# Fitting a three-helix binder to a MOSC domain

A glutamate on an edge of charge is the landmark of this site. It sits on a strand with a second glutamate just before it and an arginine just after it, so a binder meets acid and base almost side by side. The target is a MOSC domain-containing protein from a Chloroflexota bacterium.

Target sequence: MDGPNGRVEAIYLAAAHGEAPHSVERAIGHAGKGLEGDRNFGDPDPDSCDITLIEAEIFESQAAQHGLDLNPWEARRQVLVRGIDLGDFIGRRFQVGDLECEGEERCEPCNHLAKLVGTQVVLKGLLHSGLRARILKGGTIRIGDEVQLSAEQSRAVPLSY

That landmark is the target's E105, between E104 and R106. Nearby are the basic R132 and R134, and loops carrying P46, D47, P109 and L127. The binder is a 93-residue bundle of three helices, and helices 2 and 3 face the target.

Starting binder sequence: NELERERIAKIDATLREILEAAEGFLEKYEEMKEDATPEEVKEEMFKLRKVFMKALKRLRELGASEYAIKRVMALYLRIKSKFVDLAEELLDQ

The two are predicted to dock like this:
């Protein structure tokens, strides 16, 4: 198998709205619901998604270089990954541990952080980071699990309608 | 069979509503590219996402085809990319 695979470096869950995230060694994901133990699990809010991921490299170079000095858990993303560009997963199926997911979009810049450090700082640091995704097939993720594009992909959809 | 026709009609109505909303966001983009702040662009991106995610959730609940879902998502991403590009322009220098 050629090409780099990503790895799960950390998993962060927040049990309730407003609580600080805590790290876990593993999490159970459910299709259409998200990760057990996270405040967004089963959340009917359309703005909620099943899973969020973010590249560890963002915190080491891009965000810090633009004045956003954060620990990874402060970005409030669930799965910290290393060794891949999550932008390549948009519109594509991928695996993270036992989960089968489909990438939707880069994560929206956080309103909470924008209030703390300023909108320009957040945009410069995080605009091209992270991934919101849907869980298509549930299972367990663990620290150290691989993150990679699935061998089979959904067929492309014509842009014209 | 009446229930199926109602479901299809609701899917069609949701698709028409999101296309109309998309036109509104594109008009807003044209206004903003002349005189917007990074804060305004960020807030418009959140509004865009909120509208589209609501529509996508509705379409999935109604059993819309994967084709329709992907097309709406593609439209969202195309409009979002315009606001992302604008944000980058406003942040350069």
């Amino acid at each position: 198998m050629d090409g780099p695979n990503g790895r799960v470096e950390a998993i962060y869950l927040a049990a309730a709205h407003g609580e600080a995230p805590h790290s876990v060694e593993r999490a159970i994901g459910h299709a259409g619901k998200g990760l057990e133990g996270d405040r967004n699990f089963g959340d009917p809010d359309p703005d909620s998604c099943d899973i969020t991921l973010i590249e560890a490299e963002i915190f080491e170079s891009q965000a810090a270089q633009h004045g956003l000095d954060l620990n990874p858990w402060e970005a409030r993303r669930q799965v910290l990954v290393r060794g891949i560009d999550l932008g390549d997963f948009i519109g594509r199926r991928f695996q993270v541990g036992d989960l089968e997911c489909e990438g939707e979009e880069r994560c929206e810049p956080c309103n909470h952080l924008a209030k703390l450090v300023g909108t320009q700082v957040v945009l410069k640091g995080l605009l091209h980071s992270g991934l919101r995704a849907r869980i298509l097939k549930g299972g367990t993720i663990r620290i150290g699990d691989e993150v990679q594009l699935s061998a089979e992909q959904s067929r492309a959809v014509p842009l014209s309608y | 069979n009446e229930l199926e026709r109602e479901r299809i009609a609701k899917i069609d109505a949701t698709l028409r509503e999101i296309l109309e909303a998309a036109e509104g966001f594109l008009e807003k983009y044209e206004e903003m590219k002349e005189d917007a702040t990074p804060e305004e662009v960020k807030e418009e991106m959140f509004k865009l996402r909120k509208v589209f995610m609501k529509a996508l959730k509705r379409l999935r609940e109604l059993g819309a085809s994967e084709y329709a879902i992907k097309r709406v998502m593609a439209l969202y991403l195309r409009i979002k990319s315009k606001f992302v590009d604008l944000a980058e322009e406003l942040l350069d220098q």

Every structure here, and every verdict on a sequence change, is inferred from a structure prediction model's view of the interface; nothing is measured. Each variant is compared with the parent, the best design so far.

## K to W at position 57, K to R at position 80

**Problem:** Binder K57, on helix 2, rests on the target's P46. Binder K80, on helix 3, forms a salt bridge with E105 and hydrogen-bonds to the backbone of R106. What happens when 57 becomes a large aromatic and 80 a different base?

**Solution:** The variant is predicted to bind far worse, and the parent stays. The model settles on no reliable placement for either new side chain, so the contacts cannot say why, even though arginine keeps the positive charge.

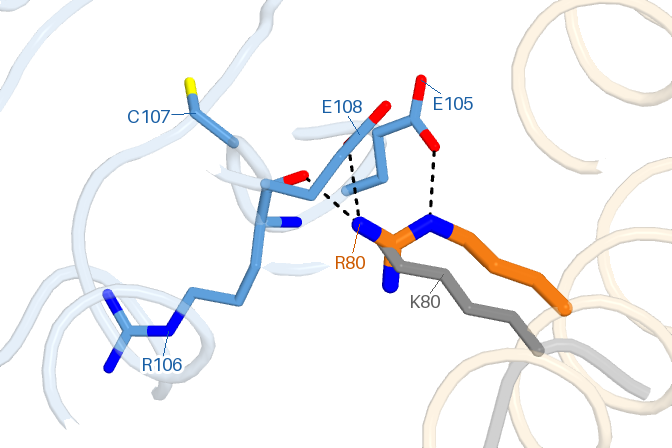
K to R at position 80, near target E105, R106, C107 and E108, with the old side chain gray, the new one orange and the target blue. The close-ups each come from a single predicted structure, whose polar contacts are dashed; the text counts only contacts that most of the models share.

## K to Q at position 42, F to M at position 46

**Problem:** On helix 2, binder K42 lies against the target's P109, N111 and A114 and hydrogen-bonds to N111. Binder F46 sits against E108. Can a neutral amide and a flexible thioether do their jobs?

**Solution:** This pair is predicted to be advantageous, and the variant becomes the parent. Q42 now hydrogen-bonds to the backbone of P109, while M46 rests on N111. Moving an aromatic ring off a charged glutamate may help, but the two substitutions cannot be separated.

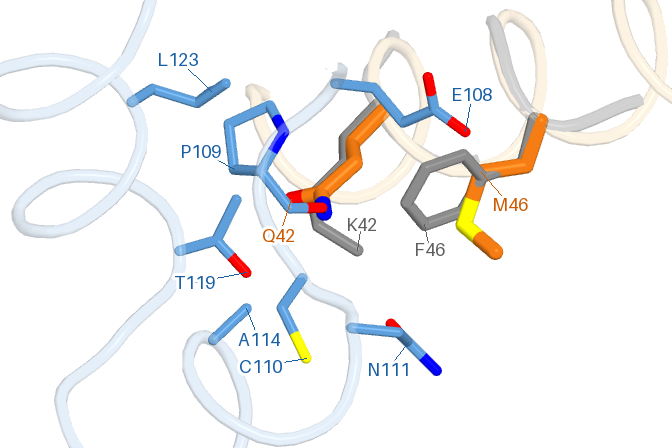
K to Q at position 42 and F to M at position 46, near target E108, P109, C110 and N111.

## Q to N at position 42, L to F at position 77

**Problem:** Binder Q42 hydrogen-bonds to the backbone of the target's P109, and binder L77, on helix 3, packs against E105. Does a shorter amide serve as well, alongside a bulkier residue at 77?

**Solution:** The variant is predicted to bind far worse, so it is set aside. N42 makes only slight contact with P109, N111, T119 and L123, perhaps because it is shorter. F77 reaches I90, E104 and E105, but the whole binder shifts, and M73 loses E104 while E88 loses L127.

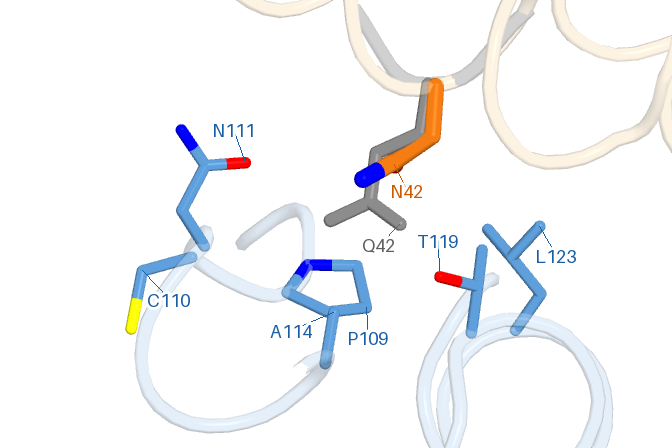
Q to N at position 42, near target P109, C110, N111 and L123.

## Q to H at position 42, R to E at position 78

**Problem:** Binder Q42 still holds the backbone of the target's P109. Binder R78, on helix 3, has no steady contact with the target. Can histidine stand in at 42 while the charge at 78 is reversed?

**Solution:** Both changes together are predicted to be tolerated: the variant comes out about level, and the parent is kept. H42 retains the hydrogen bond to P109's backbone and adds packing on N111, T119 and L123, as a polar ring plausibly can. E78 touches nothing steadily, and R60 no longer packs on R134.

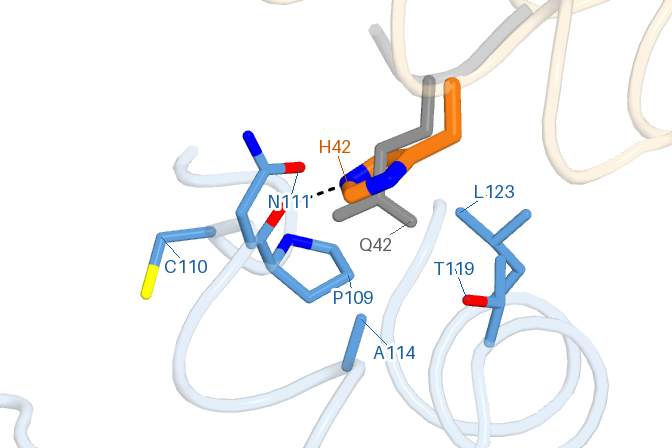
Q to H at position 42, near target P109, N111, T119 and L123.

## K to Q at position 80, E to L at position 88

**Problem:** Binder K80 pairs with the target's E105 and the backbone of R106. Binder E88, also on helix 3, packs on L127 and H128 and hydrogen-bonds to H128. Can both positions give up their charge?

**Solution:** Predicted to be severely damaging, this variant leaves the parent in place. Q80 keeps a hydrogen bond to E105, and L88 still packs on L127. What disappears is the salt bridge at 80 and the polar contact with H128, which neutral glutamine and greasy leucine cannot replace; either loss could matter.

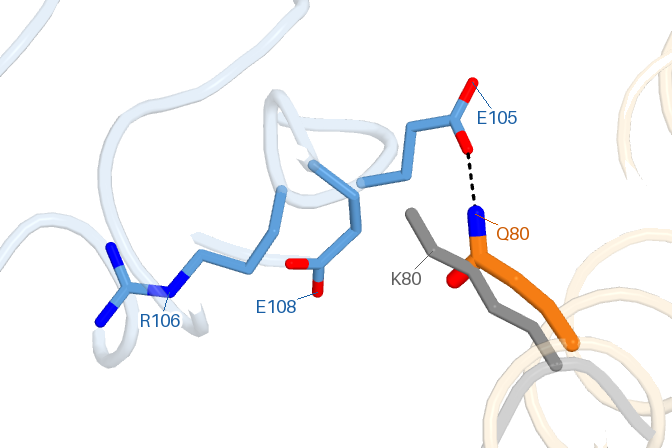
K to Q at position 80, near target E105, R106 and E108.

## R to V at position 49, E to L at position 88

**Problem:** Binder R49, on helix 2, forms salt bridges with the target's D47 and E105, hydrogen-bonds to D47's backbone and lies close to the like-charged R132. Binder E88 holds L127 and H128. What if both become hydrophobic?

**Solution:** The model predicts far worse binding, and the parent carries on. Neither new residue has a trustworthy placement. Valine has no charge with which to answer D47 and E105, which is a likely part of the loss.

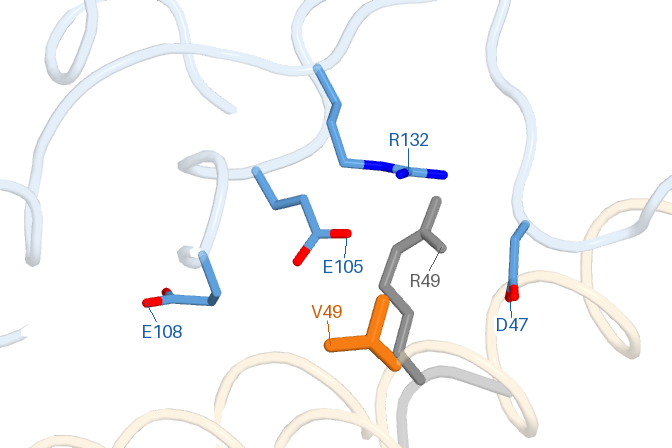
R to V at position 49, near target D47, E105, E108 and R132.

## M to E at position 53, L to I at position 75

**Problem:** Binder M53, on helix 2, packs on the target's P46. Binder L75, on helix 3, makes no steady contact. Can an acid take the methionine's place?

**Solution:** It is predicted to be highly damaging in this pairing, and the parent stands. E53 ends up near E104 and E105, where like charges probably repel. I75 gains packing on Y161, yet R49 loses its salt bridge with E105 and E88 its packing on L127.

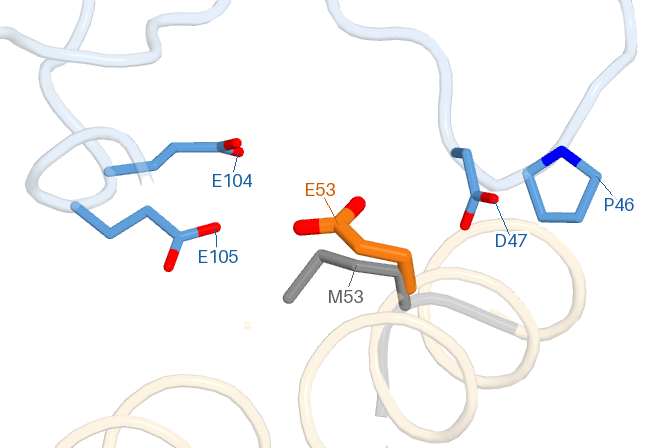
M to E at position 53, near target P46, D47, E104 and E105.

## E to M at position 66, E to R at position 88

**Problem:** Binder E66, on helix 3, sits uncomfortably near the target's E102, acid beside acid. Binder E88 packs on L127 and H128 and hydrogen-bonds to H128. Does removing one acid and reversing the other help?

**Solution:** The variant is predicted to bind worse and is not carried forward. M66 finds no steady contact. R88 keeps a hydrogen bond to H128 but not the packing, although V84 now reaches H128. K50 also loses its salt bridge with D47. The contacts do not show which change matters more.

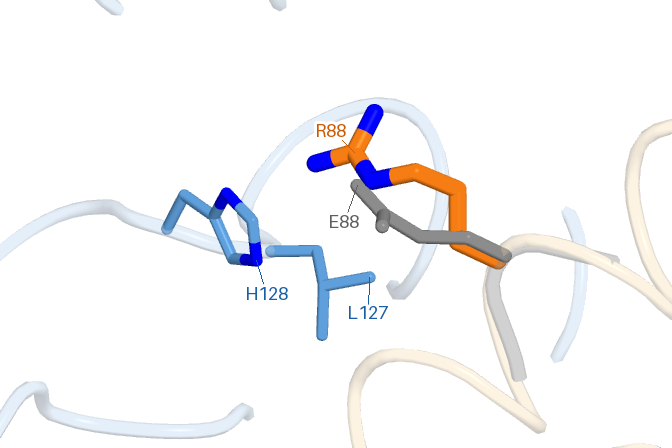
E to R at position 88, near target L127 and H128.

## K to S at position 70, A to Y at position 87

**Problem:** Binder K70, on helix 3, forms a salt bridge with the target's E102. Binder A87, further along, touches nothing steadily. Is it worth trading a charge for a small polar residue while adding an aromatic?

**Solution:** The exchange is predicted to be advantageous, and this variant is the new parent. S70 makes no steady contact, whereas Y87 packs on L127. The added aromatic surface may outweigh the lost salt bridge, though the pair was only tested together.

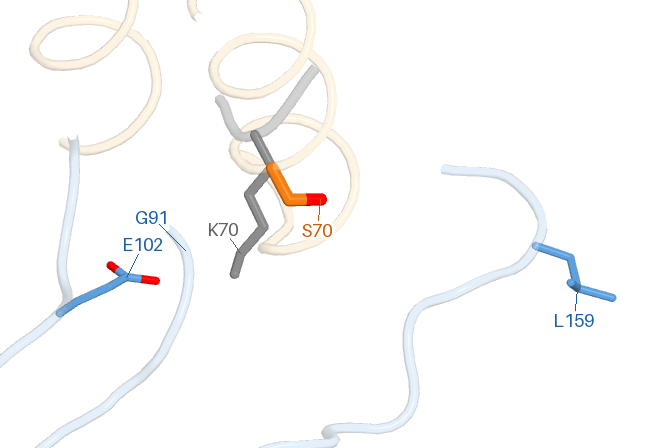
K to S at position 70, near target G91, E102 and L159.

## Q to L at position 42, L to V at position 91

**Problem:** In the new parent, binder Q42 hydrogen-bonds to N111 and to the backbones of P109 and N111 on the target, and packs on C110 and N111. Binder L91, on helix 3, packs on L123 and K124. Would a purely hydrophobic 42 and a smaller 91 do?

**Solution:** Worse binding is predicted, so the parent remains. L42 packs on N111 but cannot hydrogen-bond through its side chain, a plausible cost. V91 moves to Q120. E39 gains packing and a backbone hydrogen bond to N111, and Y87 a hydrogen bond to Q120, while V84 loses E108.

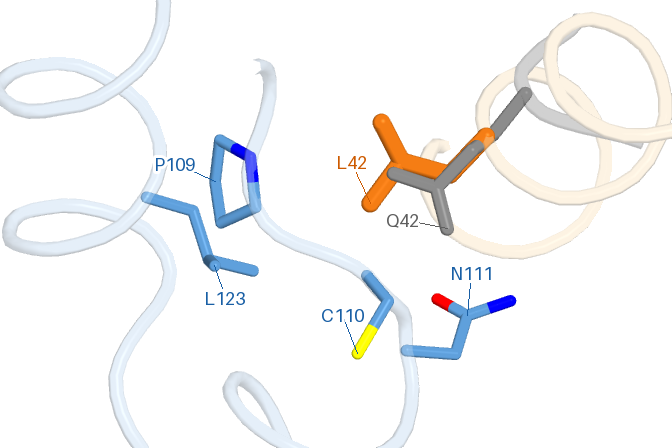
Q to L at position 42, near target P109, C110, N111 and L123.

## M to E at position 45, E to Q at position 66

**Problem:** Binder M45, on helix 2, packs on the target's E108. Binder E66 now forms a salt bridge with R93. What follows when an acid appears at 45 and one disappears at 66?

**Solution:** These substitutions are predicted to be damaging together, and the parent holds. Neither E45 nor Q66 makes steady contact, and K80 loses its salt bridge with E108. An acid at 45 is probably unwelcome so near E108.

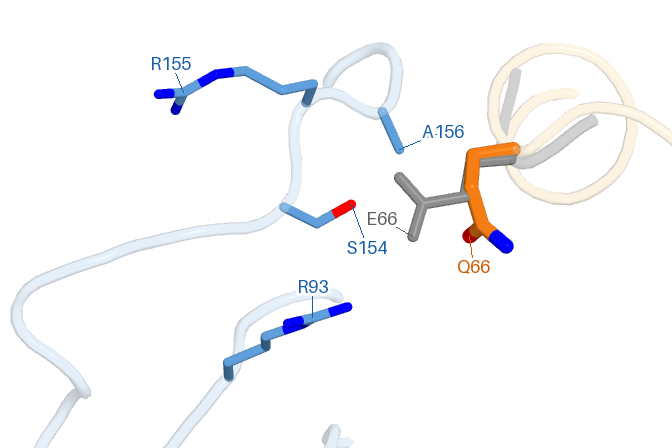
E to Q at position 66, near target R93, S154, R155 and A156.

## E to Q at position 66, Y to L at position 67

**Problem:** The same change at binder position 66 returns, again giving up the salt bridge with the target's R93. This time its partner is binder Y67, which has no steady contact. Does the loss still show?

**Solution:** Here it is predicted to be tolerated, with binding about equal to the parent's, which is retained. Q66 only grazes E102, and L67 touches nothing steadily. The salt bridge with R93 therefore seems dispensable, at least in this pairing.

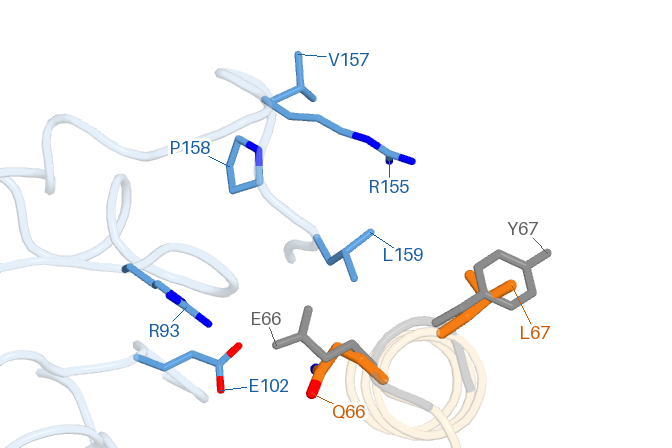
E to Q at position 66 and Y to L at position 67, near target R93, E102, R155 and V157.

## R to K at position 49, E to D at position 66

**Problem:** Binder R49 bridges the target's D47 and E105, and binder E66 pairs with R93. Both substitutions preserve charge. Is charge alone enough?

**Solution:** Apparently not: the variant is predicted to bind worse, and the parent is unchanged. K49 keeps the salt bridge with E105 but loses D47, perhaps because lysine offers fewer hydrogen-bonding groups than arginine. D66 barely meets R155, and A74 gains packing on P158.

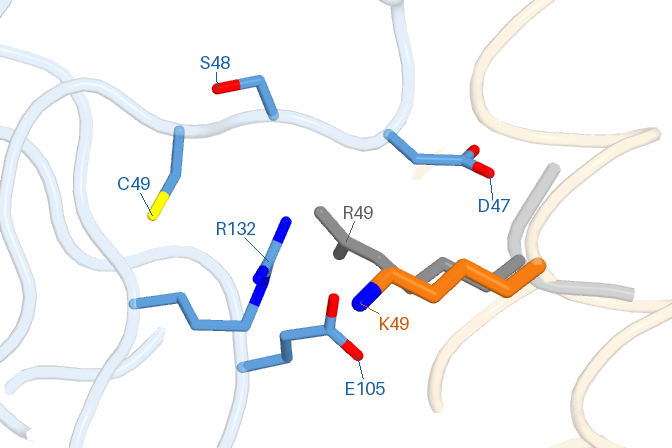
R to K at position 49, near target D47, S48, E105 and R132.

## Q to S at position 42, M to K at position 45

**Problem:** Binder Q42 holds the target's P109, C110 and N111, and binder M45 packs on E108. Can a small polar residue suffice at 42 if 45 gains a charge opposite to E108?

**Solution:** The combination is predicted to be damaging and goes no further. K45 does form a salt bridge with E108, but S42 has only a faint contact with N111, and V84 loses E108. Serine may simply be too short.

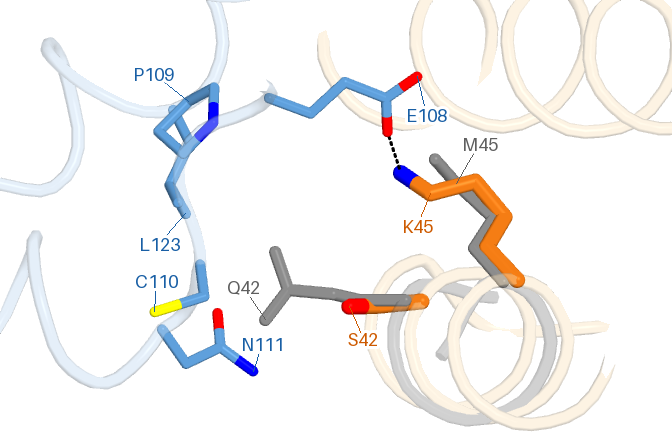
Q to S at position 42 and M to K at position 45, near target E108, P109, C110 and N111.

## L to A at position 77, K to P at position 80

**Problem:** Binder L77 packs on the target's E105. Binder K80 forms salt bridges with E105 and E108 and hydrogen-bonds to R106's backbone. What remains if one is trimmed and the other becomes proline?

**Solution:** Very little of that contact does, and binding is predicted to be far worse; the parent stays. A77 just brushes I90, P80 touches nothing steadily, and the binder shifts. New contacts from L19 to L159, R49 to E105 and R60 to E102 do not compensate, and R49 no longer packs on R132. Proline lacks lysine's charge and tends to break helices.

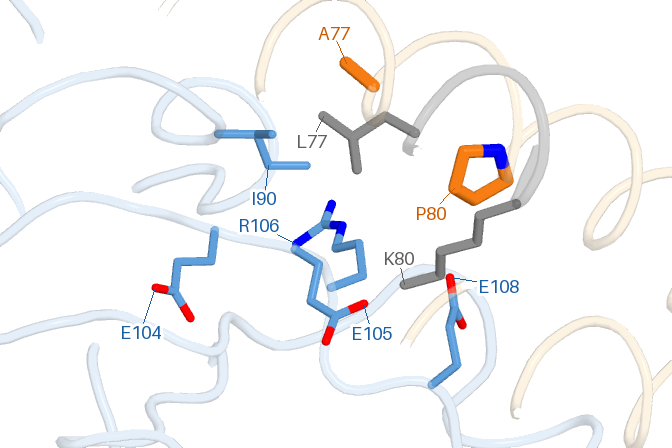
L to A at position 77 and K to P at position 80, near target I90, E104, E105 and E108.

## E to L at position 39, R to G at position 60

**Problem:** Binder E39, at the start of helix 2, has slight contact with the target's N111. Binder R60, near the other end, packs on R134 despite the like charge. Would leucine and glycine be improvements?

**Solution:** They are predicted to be strongly damaging as a pair, leaving the parent as it was. L39 gains packing on N111, while G60 contacts nothing. Glycine has no side chain and tends to loosen helices, which may explain part of the drop.

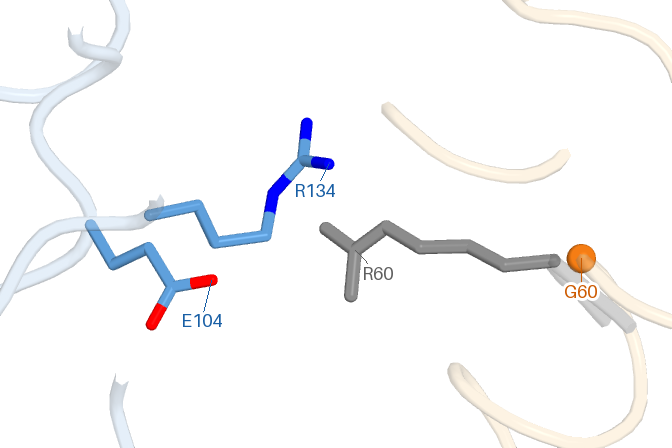
R to G at position 60, near target E104 and R134.

## L to F at position 15, E to N at position 88

**Problem:** Binder L15, on helix 1, has no steady contact with the target. Binder E88 packs on L127 and hydrogen-bonds to H128. Can a shorter, neutral amide replace the acid?

**Solution:** The variant is predicted to bind worse, and the parent is kept. N88 still packs on L127 but hydrogen-bonds to K124 instead of H128, so the lost H128 contact may count. F15, like L15, touches nothing steadily.

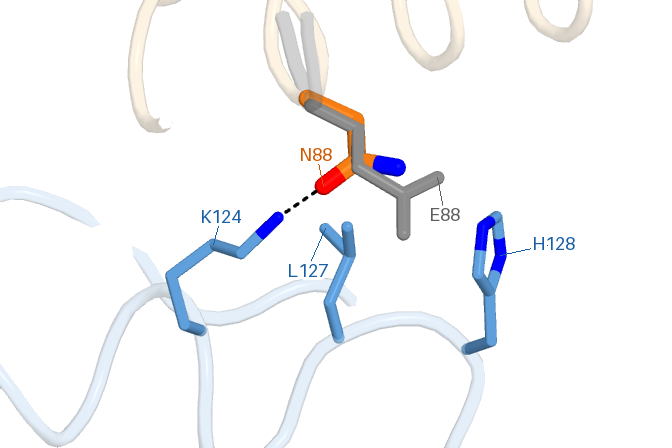
E to N at position 88, near target K124, L127 and H128.

## The best design

The overall best is the parent that carries Q42, M46, S70 and Y87. It is predicted to bind far better than the starting design.

Final binder sequence: NELERERIAKIDATLREILEAAEGFLEKYEEMKEDATPEEVQEEMMKLRKVFMKALKRLRELGASEYAISRVMALYLRIKSKFVDLYEELLDQ

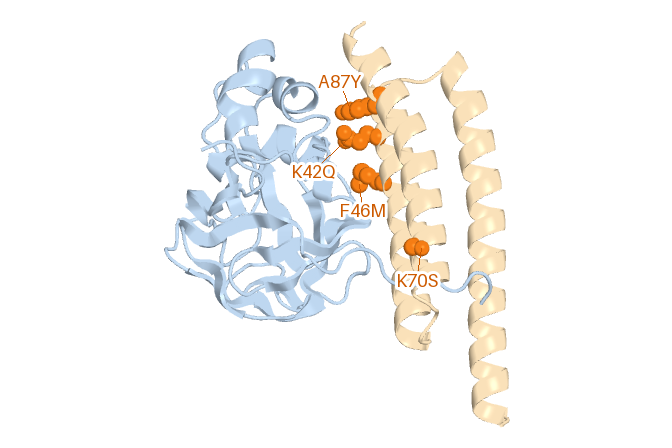
The whole final complex, with the target pale blue, the binder pale orange and the side chains that differ from the start shown as orange spheres.

## What this target wants from a binder

The predictions favor basic side chains facing the target's acids. Position 80 suits lysine, facing E105 and E108; arginine, glutamine and proline all fared far worse there, though each came with a partner. Position 49 suits arginine, which reaches both D47 and E105; lysine fared worse and valine far worse, again in pairs.

Position 42 wants a polar side chain long enough to reach the P109 to N111 loop. Glutamine serves and histidine is tolerated, while asparagine, serine and leucine all came with losses. At 88, glutamate beside L127 and H128 outlasted leucine, arginine and asparagine. Methionine suits 53, against P46, and 45, against E108, where neither acid nor base did better. Tyrosine at 87 adds packing on L127.

What to avoid is an acid near E104, E105 or E108, and proline or glycine within the contacting helices. The salt bridge from 66 to R93 looks optional. Since substitutions were always made in pairs, these are leanings drawn from predictions, not proven rules for single positions.